Designing a minibinder against a DUF1326 domain-containing protein

The starting design is an 84-residue minibinder that lays its second and third helices against a surface made mostly of loops. Its target is a DUF1326 domain-containing protein from Hyphomicrobiales, possibly just one domain of it.

Target sequence: MPAYAHEAPTGWRYPYSCCSGFDCREVSSKVIGEGPEGYVIKGTGEIVSYSDARLKNSPDGEYHWCSVAGADDTRTICLFVPPHSF

Starting design: SMSEKELRAMIREKLEAMRKNALAISQASHELVEALEMTEEELKEFKELARLFAKNPKDEEILEKIRRFLNRAMKNHLARLAAQ

A model of the two together, with the target as the first chain:
């Protein structure tokens, strides 16, 4: 198996620092915006700065959002974004 | 598997850790879910309590509800182990 894979729907594992399936799920690209200061969680208005340590490259090309309790209205623990494409 | 004494100590430690910040809430919750092998019904209830506490982290009444829930989940877990 690839070094990236475990537990996520696509077979990779969220890092322990992102607190796994309790808090993390794949989300539609429509949930996440891009603003001048960082990525925007559209439902809450939270900005995850482009230099924020919570920001990760997605190993499967999908957006994944880790929020407290996996809820739509809590603070971000980790945000996985697709690497910029071709 | 953990003994009841060890589980009670873990619950106390993790409840205190949840007071620190959002990351601590998430980390403690994850560890508790795994240690207590929560059922799907328990997980749904715990997620809602954790959400409420994350939104109101100084609300001691919510934390007390979490403590009571965790004690019930611990007893349920121990009962499941005894039935094996």
């Amino acid at each position: 198996m690839p070094a990236y894979a475990h537990e996520a729907p696509t077979g990779w594992r969220y890092p322990y620092s992102c607190c796994s399936g309790f808090d993390c799920r794949e989300v539609s690209s429509k949930v996440i915006g891009e603003g001048p200061e960082g990525y925007v969680i559209k439902g809450t208005g939270e900005i995850v700065s482009y230099s924020d340590a919570r920001l990760k490259n997605s190993p499967d090309g999908e957006y994944h959002w880790c929020s407290v309790a996996g809820a739509d209205d809590t603070r971000t623990i980790c945000l996985f974004v697709p690497p910029h494409s071709f | 598997s953990m003994s009841e004494k060890e589980l009670r100590a873990m619950i106390r430690e993790k409840l205190e850790a949840m007071r620190k910040n959002a990351l601590a809430i998430s980390q403690a919750s994850h560890e508790l879910v795994e240690a207590l092998e929560m059922t799907e019904e328990e997980l749904k209830e715990f997620k809602e309590l954790a959400r409420l506490f994350a939104k109101n982290p100084k609300d001691e009444e919510i934390l007390e509800k979490i403590r009571r829930f965790l004690n019930r989940a611990m007893k349920n877990h121990l009962a499941r182990l005894a039935a094996q």

The binder's Ser29, Val33, Leu43, Phe46 and Lys47 gather around target Phe22. Along helix 2, Ser26 hydrogen-bonds to target Asp23, while His30 and Glu31 meet target Tyr16. On helix 3, Arg51 and Lys55 form salt bridges with target Asp73.

All structures and binding effects here are computed rather than measured, so they may be mistaken. Each variant mutates the current lead, the best binder so far.

1. Problem: What does phenylalanine in place of Glu31, on helix 2, do? Solution: Predicted binding is essentially unchanged. The hydrogen bond to target Tyr16 goes, the new ring finds no lasting partner, and binder Arg51 stops packing against target Asp73. That hydrogen bond appears dispensable. The starting design remains the current lead.

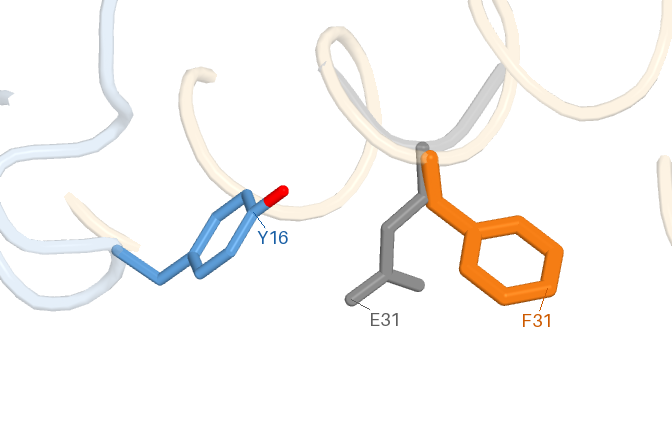
Phenylalanine in place of Glu31 near target Tyr16, with the old side chain gray, the new one orange and target residues blue. In every panel, a dashed line is a polar contact in that particular model; the text goes by what most predictions agree on, which may be fewer bonds.

2. Problem: How does isoleucine in place of Ser29, on helix 2, fare? Solution: Predicted binding is reduced, and the mutation is dropped. Serine rests against target Phe22, whereas the variant cannot be placed reliably. A bulkier, branched side chain may not fit beside that ring.

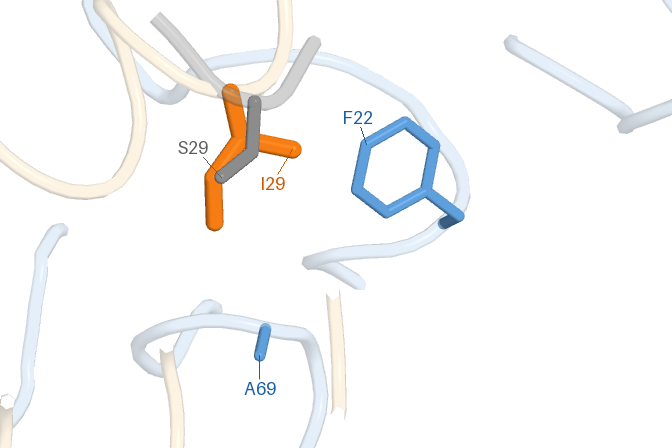
Isoleucine in place of Ser29, with target Phe22 and Ala69.

3. Problem: What if helix 2 takes glutamate in place of Ala22, threonine in place of Ser26 and isoleucine in place of Gln27? Solution: Predicted binding is greatly reduced, so the current lead stays. Ala22 lies against target Arg75, Ser26 against target Cys19, Asp23 and Ile77, and Gln27 against target Cys19. The variant has no dependable pose, and no single mutation can be blamed.

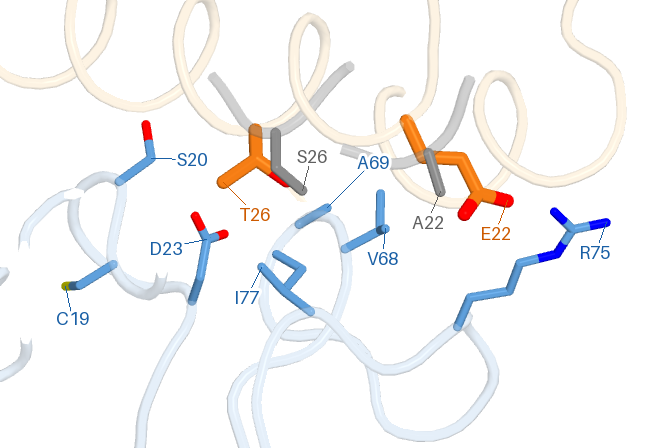
Threonine in place of Ser26 and glutamate in place of Ala22, near target Cys19, Asp23, Arg75 and Ile77.

4. Problem: What follows from proline in place of Ala22? Solution: A large reduction in predicted binding rules it out. Alanine packs against target Arg75; with proline, the binder's position is uncertain. Proline lacks the backbone hydrogen that helices use for bonding, so it probably distorts helix 2.

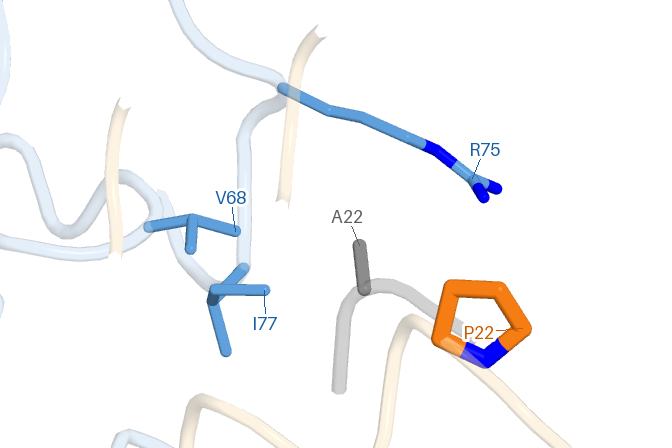
Proline in place of Ala22, overlaid on the earlier pose beside target Val68, Arg75 and Ile77.

5. Problem: How do glycine in place of Gln27, asparagine in place of Val33 and glutamate in place of Arg51 act together? Solution: They sharply reduce predicted binding, and none is kept. The original residues meet target Cys19, Phe22 and Asp73, respectively, and no reliable arrangement emerges without them. Glutamate could repel the aspartate, glycine loosen the helix and asparagine weaken nonpolar packing, but these effects cannot be separated.

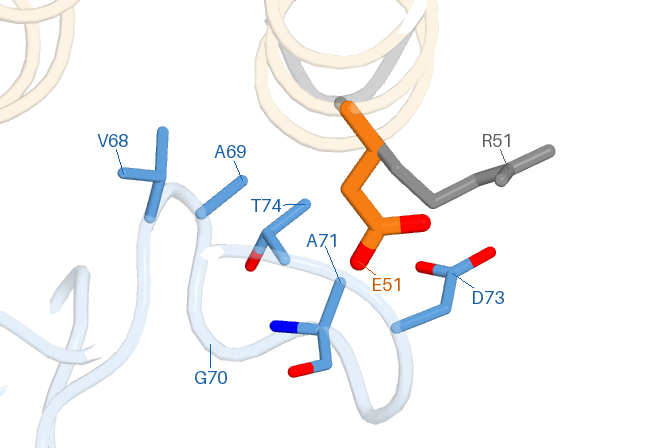
Glutamate in place of Arg51, overlaid on the earlier pose near target Ala71 and Asp73.

6. Problem: What happens with tyrosine in place of Ser26? Solution: Predicted binding is strongly reduced, and serine stays. It fits against target Cys19 and Ile77 while hydrogen-bonding to target Asp23. Tyrosine also has a hydroxyl, but its ring is probably too large for this space, and the variant finds no convincing fit.

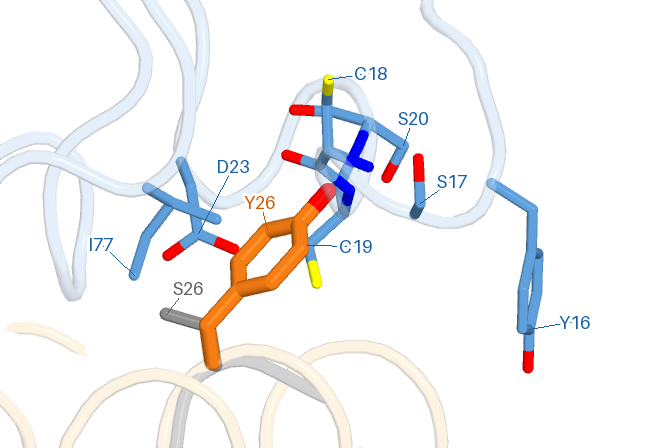
Tyrosine in place of Ser26, overlaid on the earlier pose among target Cys19, Asp23 and Ile77.

7. Problem: What comes of arginine in place of Gln27, alanine in place of Val33 and isoleucine in place of Leu43? Solution: Predicted binding is improved, and this variant becomes the current lead. Position 27 shifts from target Cys19 to target Tyr16, while Ala33 on helix 2 and Ile43 on helix 3 retain contact with target Phe22. Arginine's reach or a better fit around the phenylalanine could help, but the credit belongs to the set.

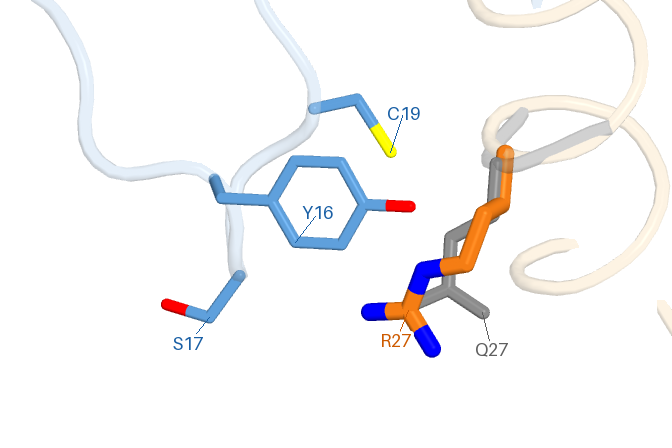
Arginine in place of Gln27, with target Tyr16, Ser17 and Cys19.

8. Problem: How does the current lead respond to histidine in place of Ser26? Solution: Its predicted binding is greatly reduced, so the mutation is discarded. Serine here nestles against target Cys19 and Ile77, while histidine leaves the docking unresolved. As with tyrosine, crowding by a ring is the likely cause.

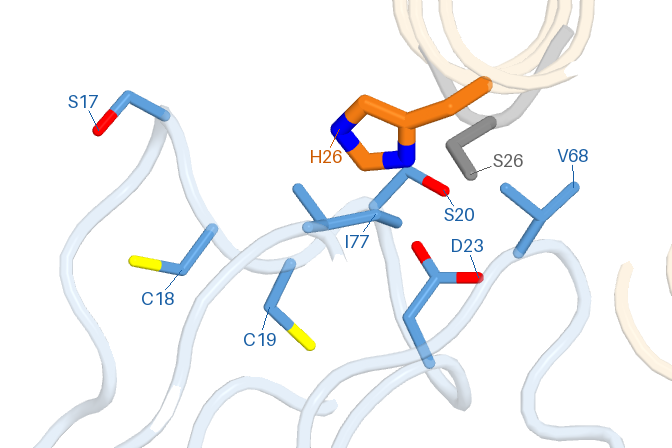
Histidine in place of Ser26, near target Cys19, Asp23 and Ile77.

9. Problem: What is the effect of histidine in place of Lys47, on helix 3? Solution: Predicted binding is much reduced, and lysine is retained. It hydrogen-bonds to the backbone of target Phe22 and lies against both that residue and target Ala69. The variant has no trustworthy pose; the shorter, stiffer histidine may be unable to do both jobs.

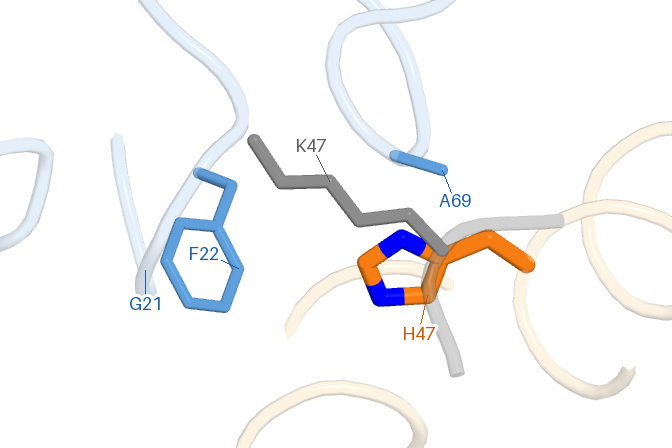
Histidine in place of Lys47, with target Gly21, Phe22 and Ala69.

10. Problem: What about isoleucine in place of Lys47? Solution: This too reduces predicted binding severely and is set aside. No clear placement emerges. Isoleucine offers nonpolar surface but no side-chain hydrogen bond to the backbone of target Phe22, suggesting that lysine's reach and charged tip matter.

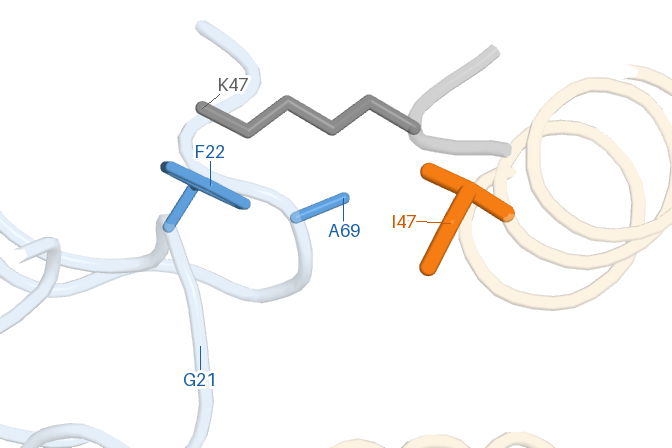
Isoleucine in place of Lys47, beside target Gly21, Phe22 and Ala69.

11. Problem: What results from isoleucine in place of Ala22, arginine in place of Ser26 and glycine in place of Glu31? Solution: Predicted binding is heavily reduced, and the current lead stands. The old residues meet the target's Arg75, Cys19, Ile77 and Tyr16; the new ones cannot be positioned with confidence. Bulk at position 26 is a plausible cause, though the other mutations may contribute.

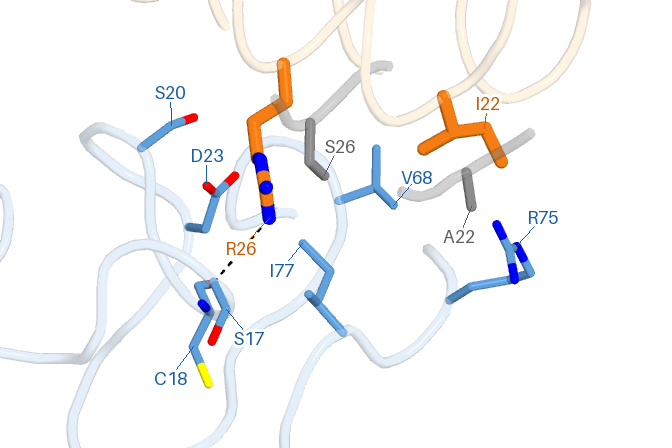
Arginine in place of Ser26 and isoleucine in place of Ala22, near target Asp23, Arg75 and Ile77.

12. Problem: How does leucine in place of His30, on helix 2, perform? Solution: It improves predicted binding and joins the current lead. Histidine touches target Tyr16 and Ser20, whereas leucine settles against target Tyr4, Tyr16, Cys19 and Phe22. A nonpolar side chain seems better matched to this largely aromatic patch.

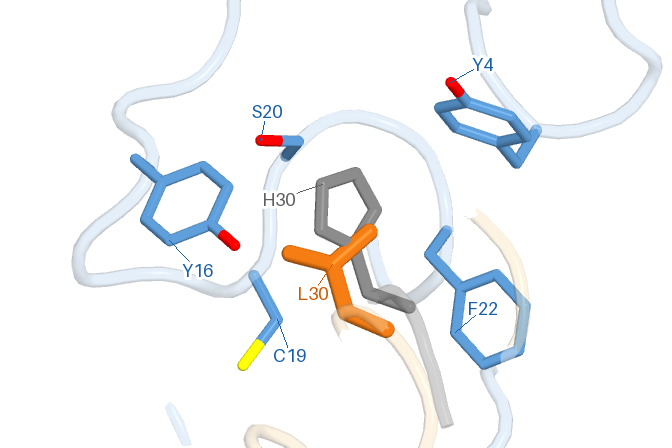
Leucine in place of His30, among target Tyr4, Tyr16, Cys19, Ser20 and Phe22.

13. Problem: What does tryptophan in place of Arg27 bring? Solution: Predicted binding is sharply reduced, so arginine stays. In the current lead it only grazes target Ser17 and Cys19, so lost contacts hardly explain why the variant lacks a reliable pose. The broad, rigid ring may obstruct the approach of helix 2.

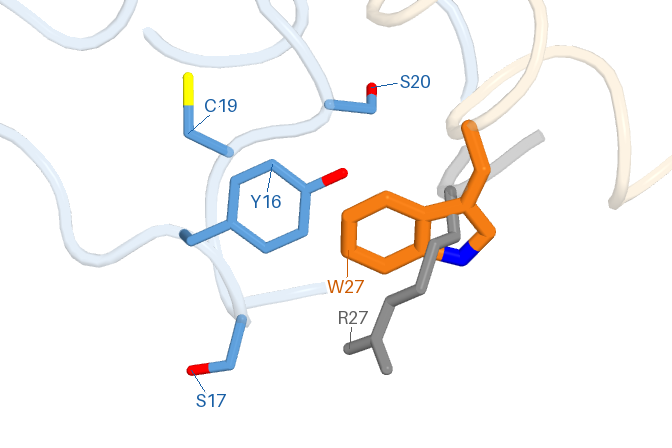
Tryptophan in place of Arg27, with target Tyr16, Ser17, Cys19 and Ser20.

14. Problem: What if helix 3 carries threonine in place of Lys55? Solution: Predicted binding is about the same, and the current lead keeps lysine. Threonine still touches target Asp73 but cannot form the salt bridge. That bridge seems optional, perhaps because binder Arg51 pairs with the same aspartate.

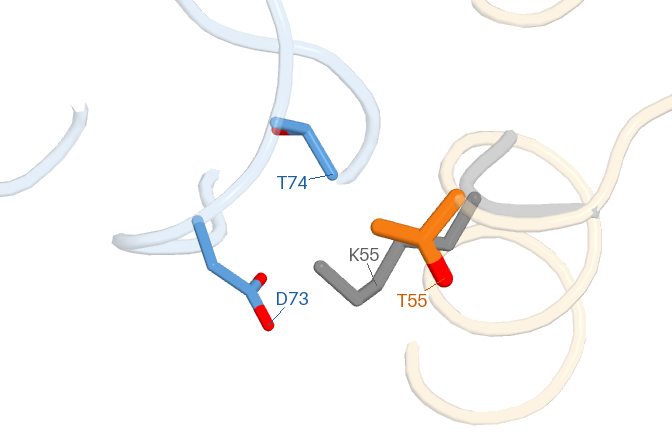
Threonine in place of Lys55, beside target Asp73 and Thr74.

15. Problem: How does threonine in place of Arg27 compare? Solution: It leaves predicted binding practically unchanged and is not adopted. Arginine's glancing contact with target Ser17 and Cys19 becomes a light touch on the cysteine, and binder Glu34 gains contact with target Tyr16. Position 27 apparently needs neither length nor positive charge here.

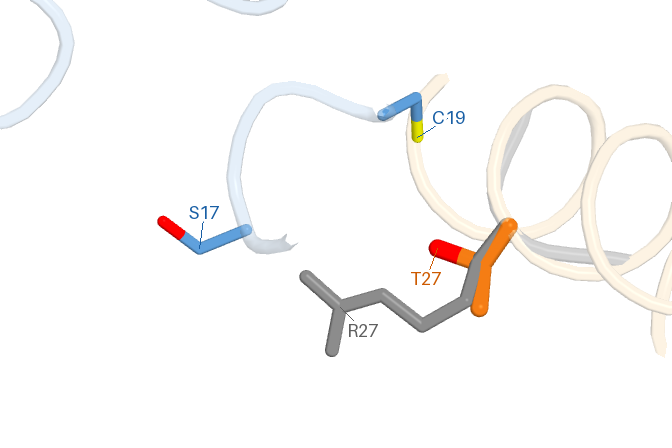
Threonine in place of Arg27, near target Ser17 and Cys19.

16. Problem: What happens with leucine in place of Ala50, on helix 3? Solution: Predicted binding is improved, making this variant the current lead. Alanine scarcely reaches target Val68 and Ala69. Leucine packs against target Phe22, and binder Phe46 regains contact with that ring. The larger side chain probably fills spare room in the pocket around it.

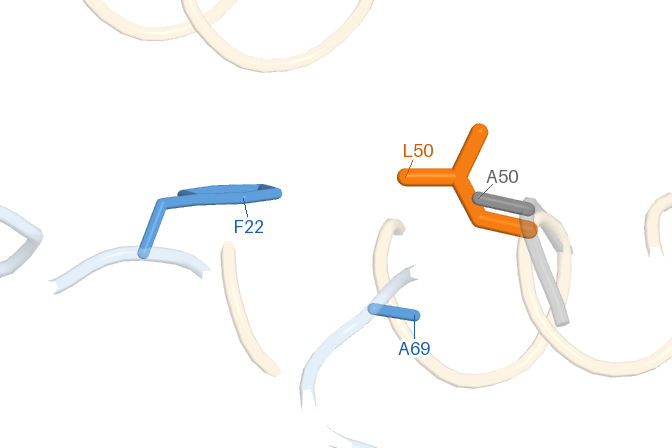
Leucine in place of Ala50, with target Phe22 and Ala69.

17. Problem: What happens with leucine in place of Arg51, next along the helix? Solution: Predicted binding is greatly reduced, and arginine is kept. It lies against target Ala71 and Asp73, forming a salt bridge with the latter. Leucine cannot pair with a charge and the variant's placement is uncertain, which suggests that this arginine anchors helix 3.

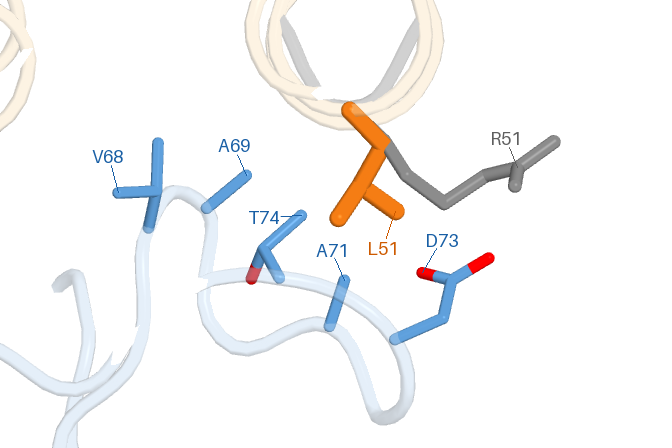
Leucine in place of Arg51, overlaid on the earlier pose near target Ala71 and Asp73.

18. Problem: How do isoleucine in place of Ser26, phenylalanine in place of Lys47 and tyrosine in place of Arg51 combine? Solution: They cause a steep reduction in predicted binding and are dropped. The replaced side chains supply hydrogen bonds to target Asp23 and the backbone of target Phe22, plus a salt bridge to target Asp73. No dependable complex emerges, and any of these losses could contribute.

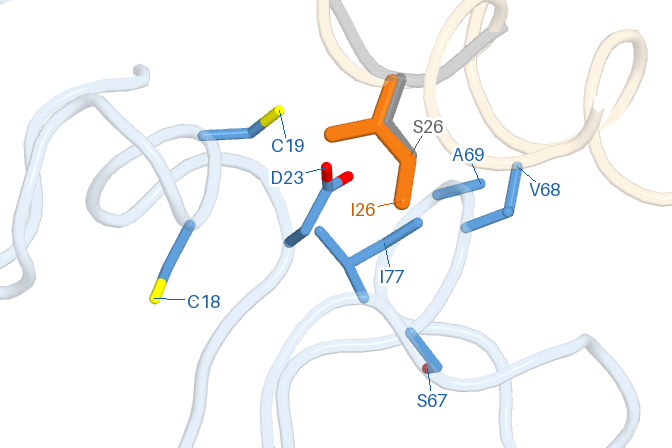
Isoleucine in place of Ser26, overlaid on the earlier pose among target Cys19, Asp23 and Ile77.

19. Problem: What follows from methionine in place of each of Ser26, Ala33 and Glu34? Solution: Predicted binding is strongly reduced, so the current lead holds. Met26 touches the target from Ser17 through Ser20 and at Ile77, but loses the hydrogen bond to target Asp23. Met33 meets target Ser20 and Phe22, while Met34 gives up contact with target Tyr4. Binder Ser29 and Leu30 both leave target Phe22, and Leu30 also trades target Cys19 for Ser20. Together, the methionines may push helix 2 out of its close fit.

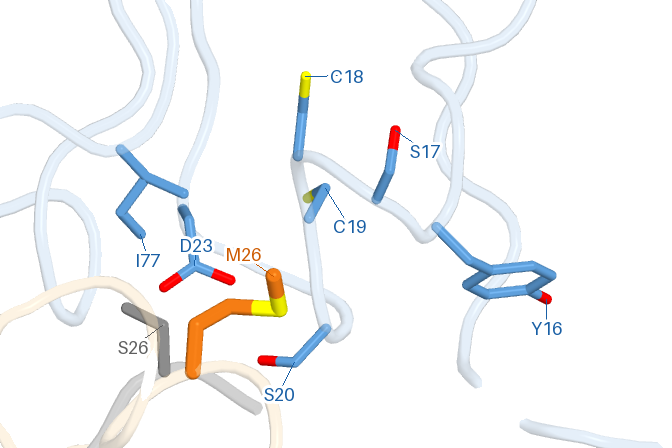
Methionine in place of Ser26, near target Ser17, Cys18, Cys19, Ser20, Asp23 and Ile77.

The best design overall is variant 16, with predicted binding greatly improved over the start. It carries arginine in place of Gln27, leucine in place of His30, alanine in place of Val33, isoleucine in place of Leu43 and leucine in place of Ala50.

Final design: SMSEKELRAMIREKLEAMRKNALAISRASLELAEALEMTEEEIKEFKELLRLFAKNPKDEEILEKIRRFLNRAMKNHLARLAAQ

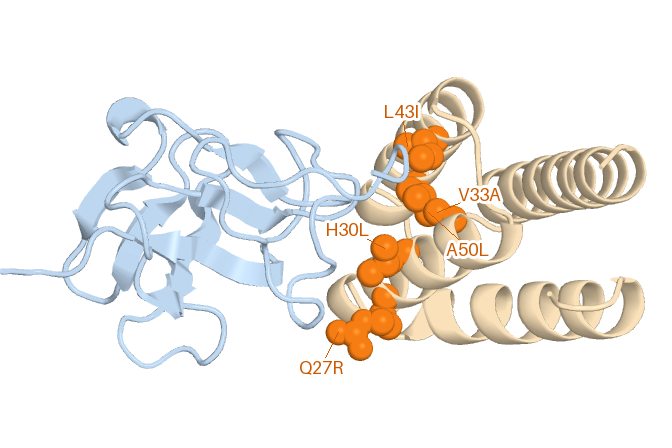
The final complex, with the target pale blue, the binder pale orange and side chains that differ from the start as orange spheres.

The predictions favor a binder that encloses target Phe22 in a largely nonpolar pocket between two helices. Leucines at binder positions 30 and 50 each help as single mutations, and Ser29, Ala33, Ile43, Phe46 and Lys47 complete the enclosure.

Around that pocket, they favor specific polar side chains: a small serine at position 26 facing target Asp23, a lysine at 47 reaching the backbone of target Phe22, and an arginine at 51 pairing with target Asp73. The binder's Glu31 hydrogen bond and Lys55 salt bridge each appear dispensable, and position 27 accepts arginine or threonine.

They argue against bulk at binder position 26, isoleucine at 29, tryptophan at 27, proline at 22, and trading Lys47 or Arg51 for nonpolar residues. Extra nonpolar surface is favored where it fits around target Phe22 and leaves those polar anchors intact.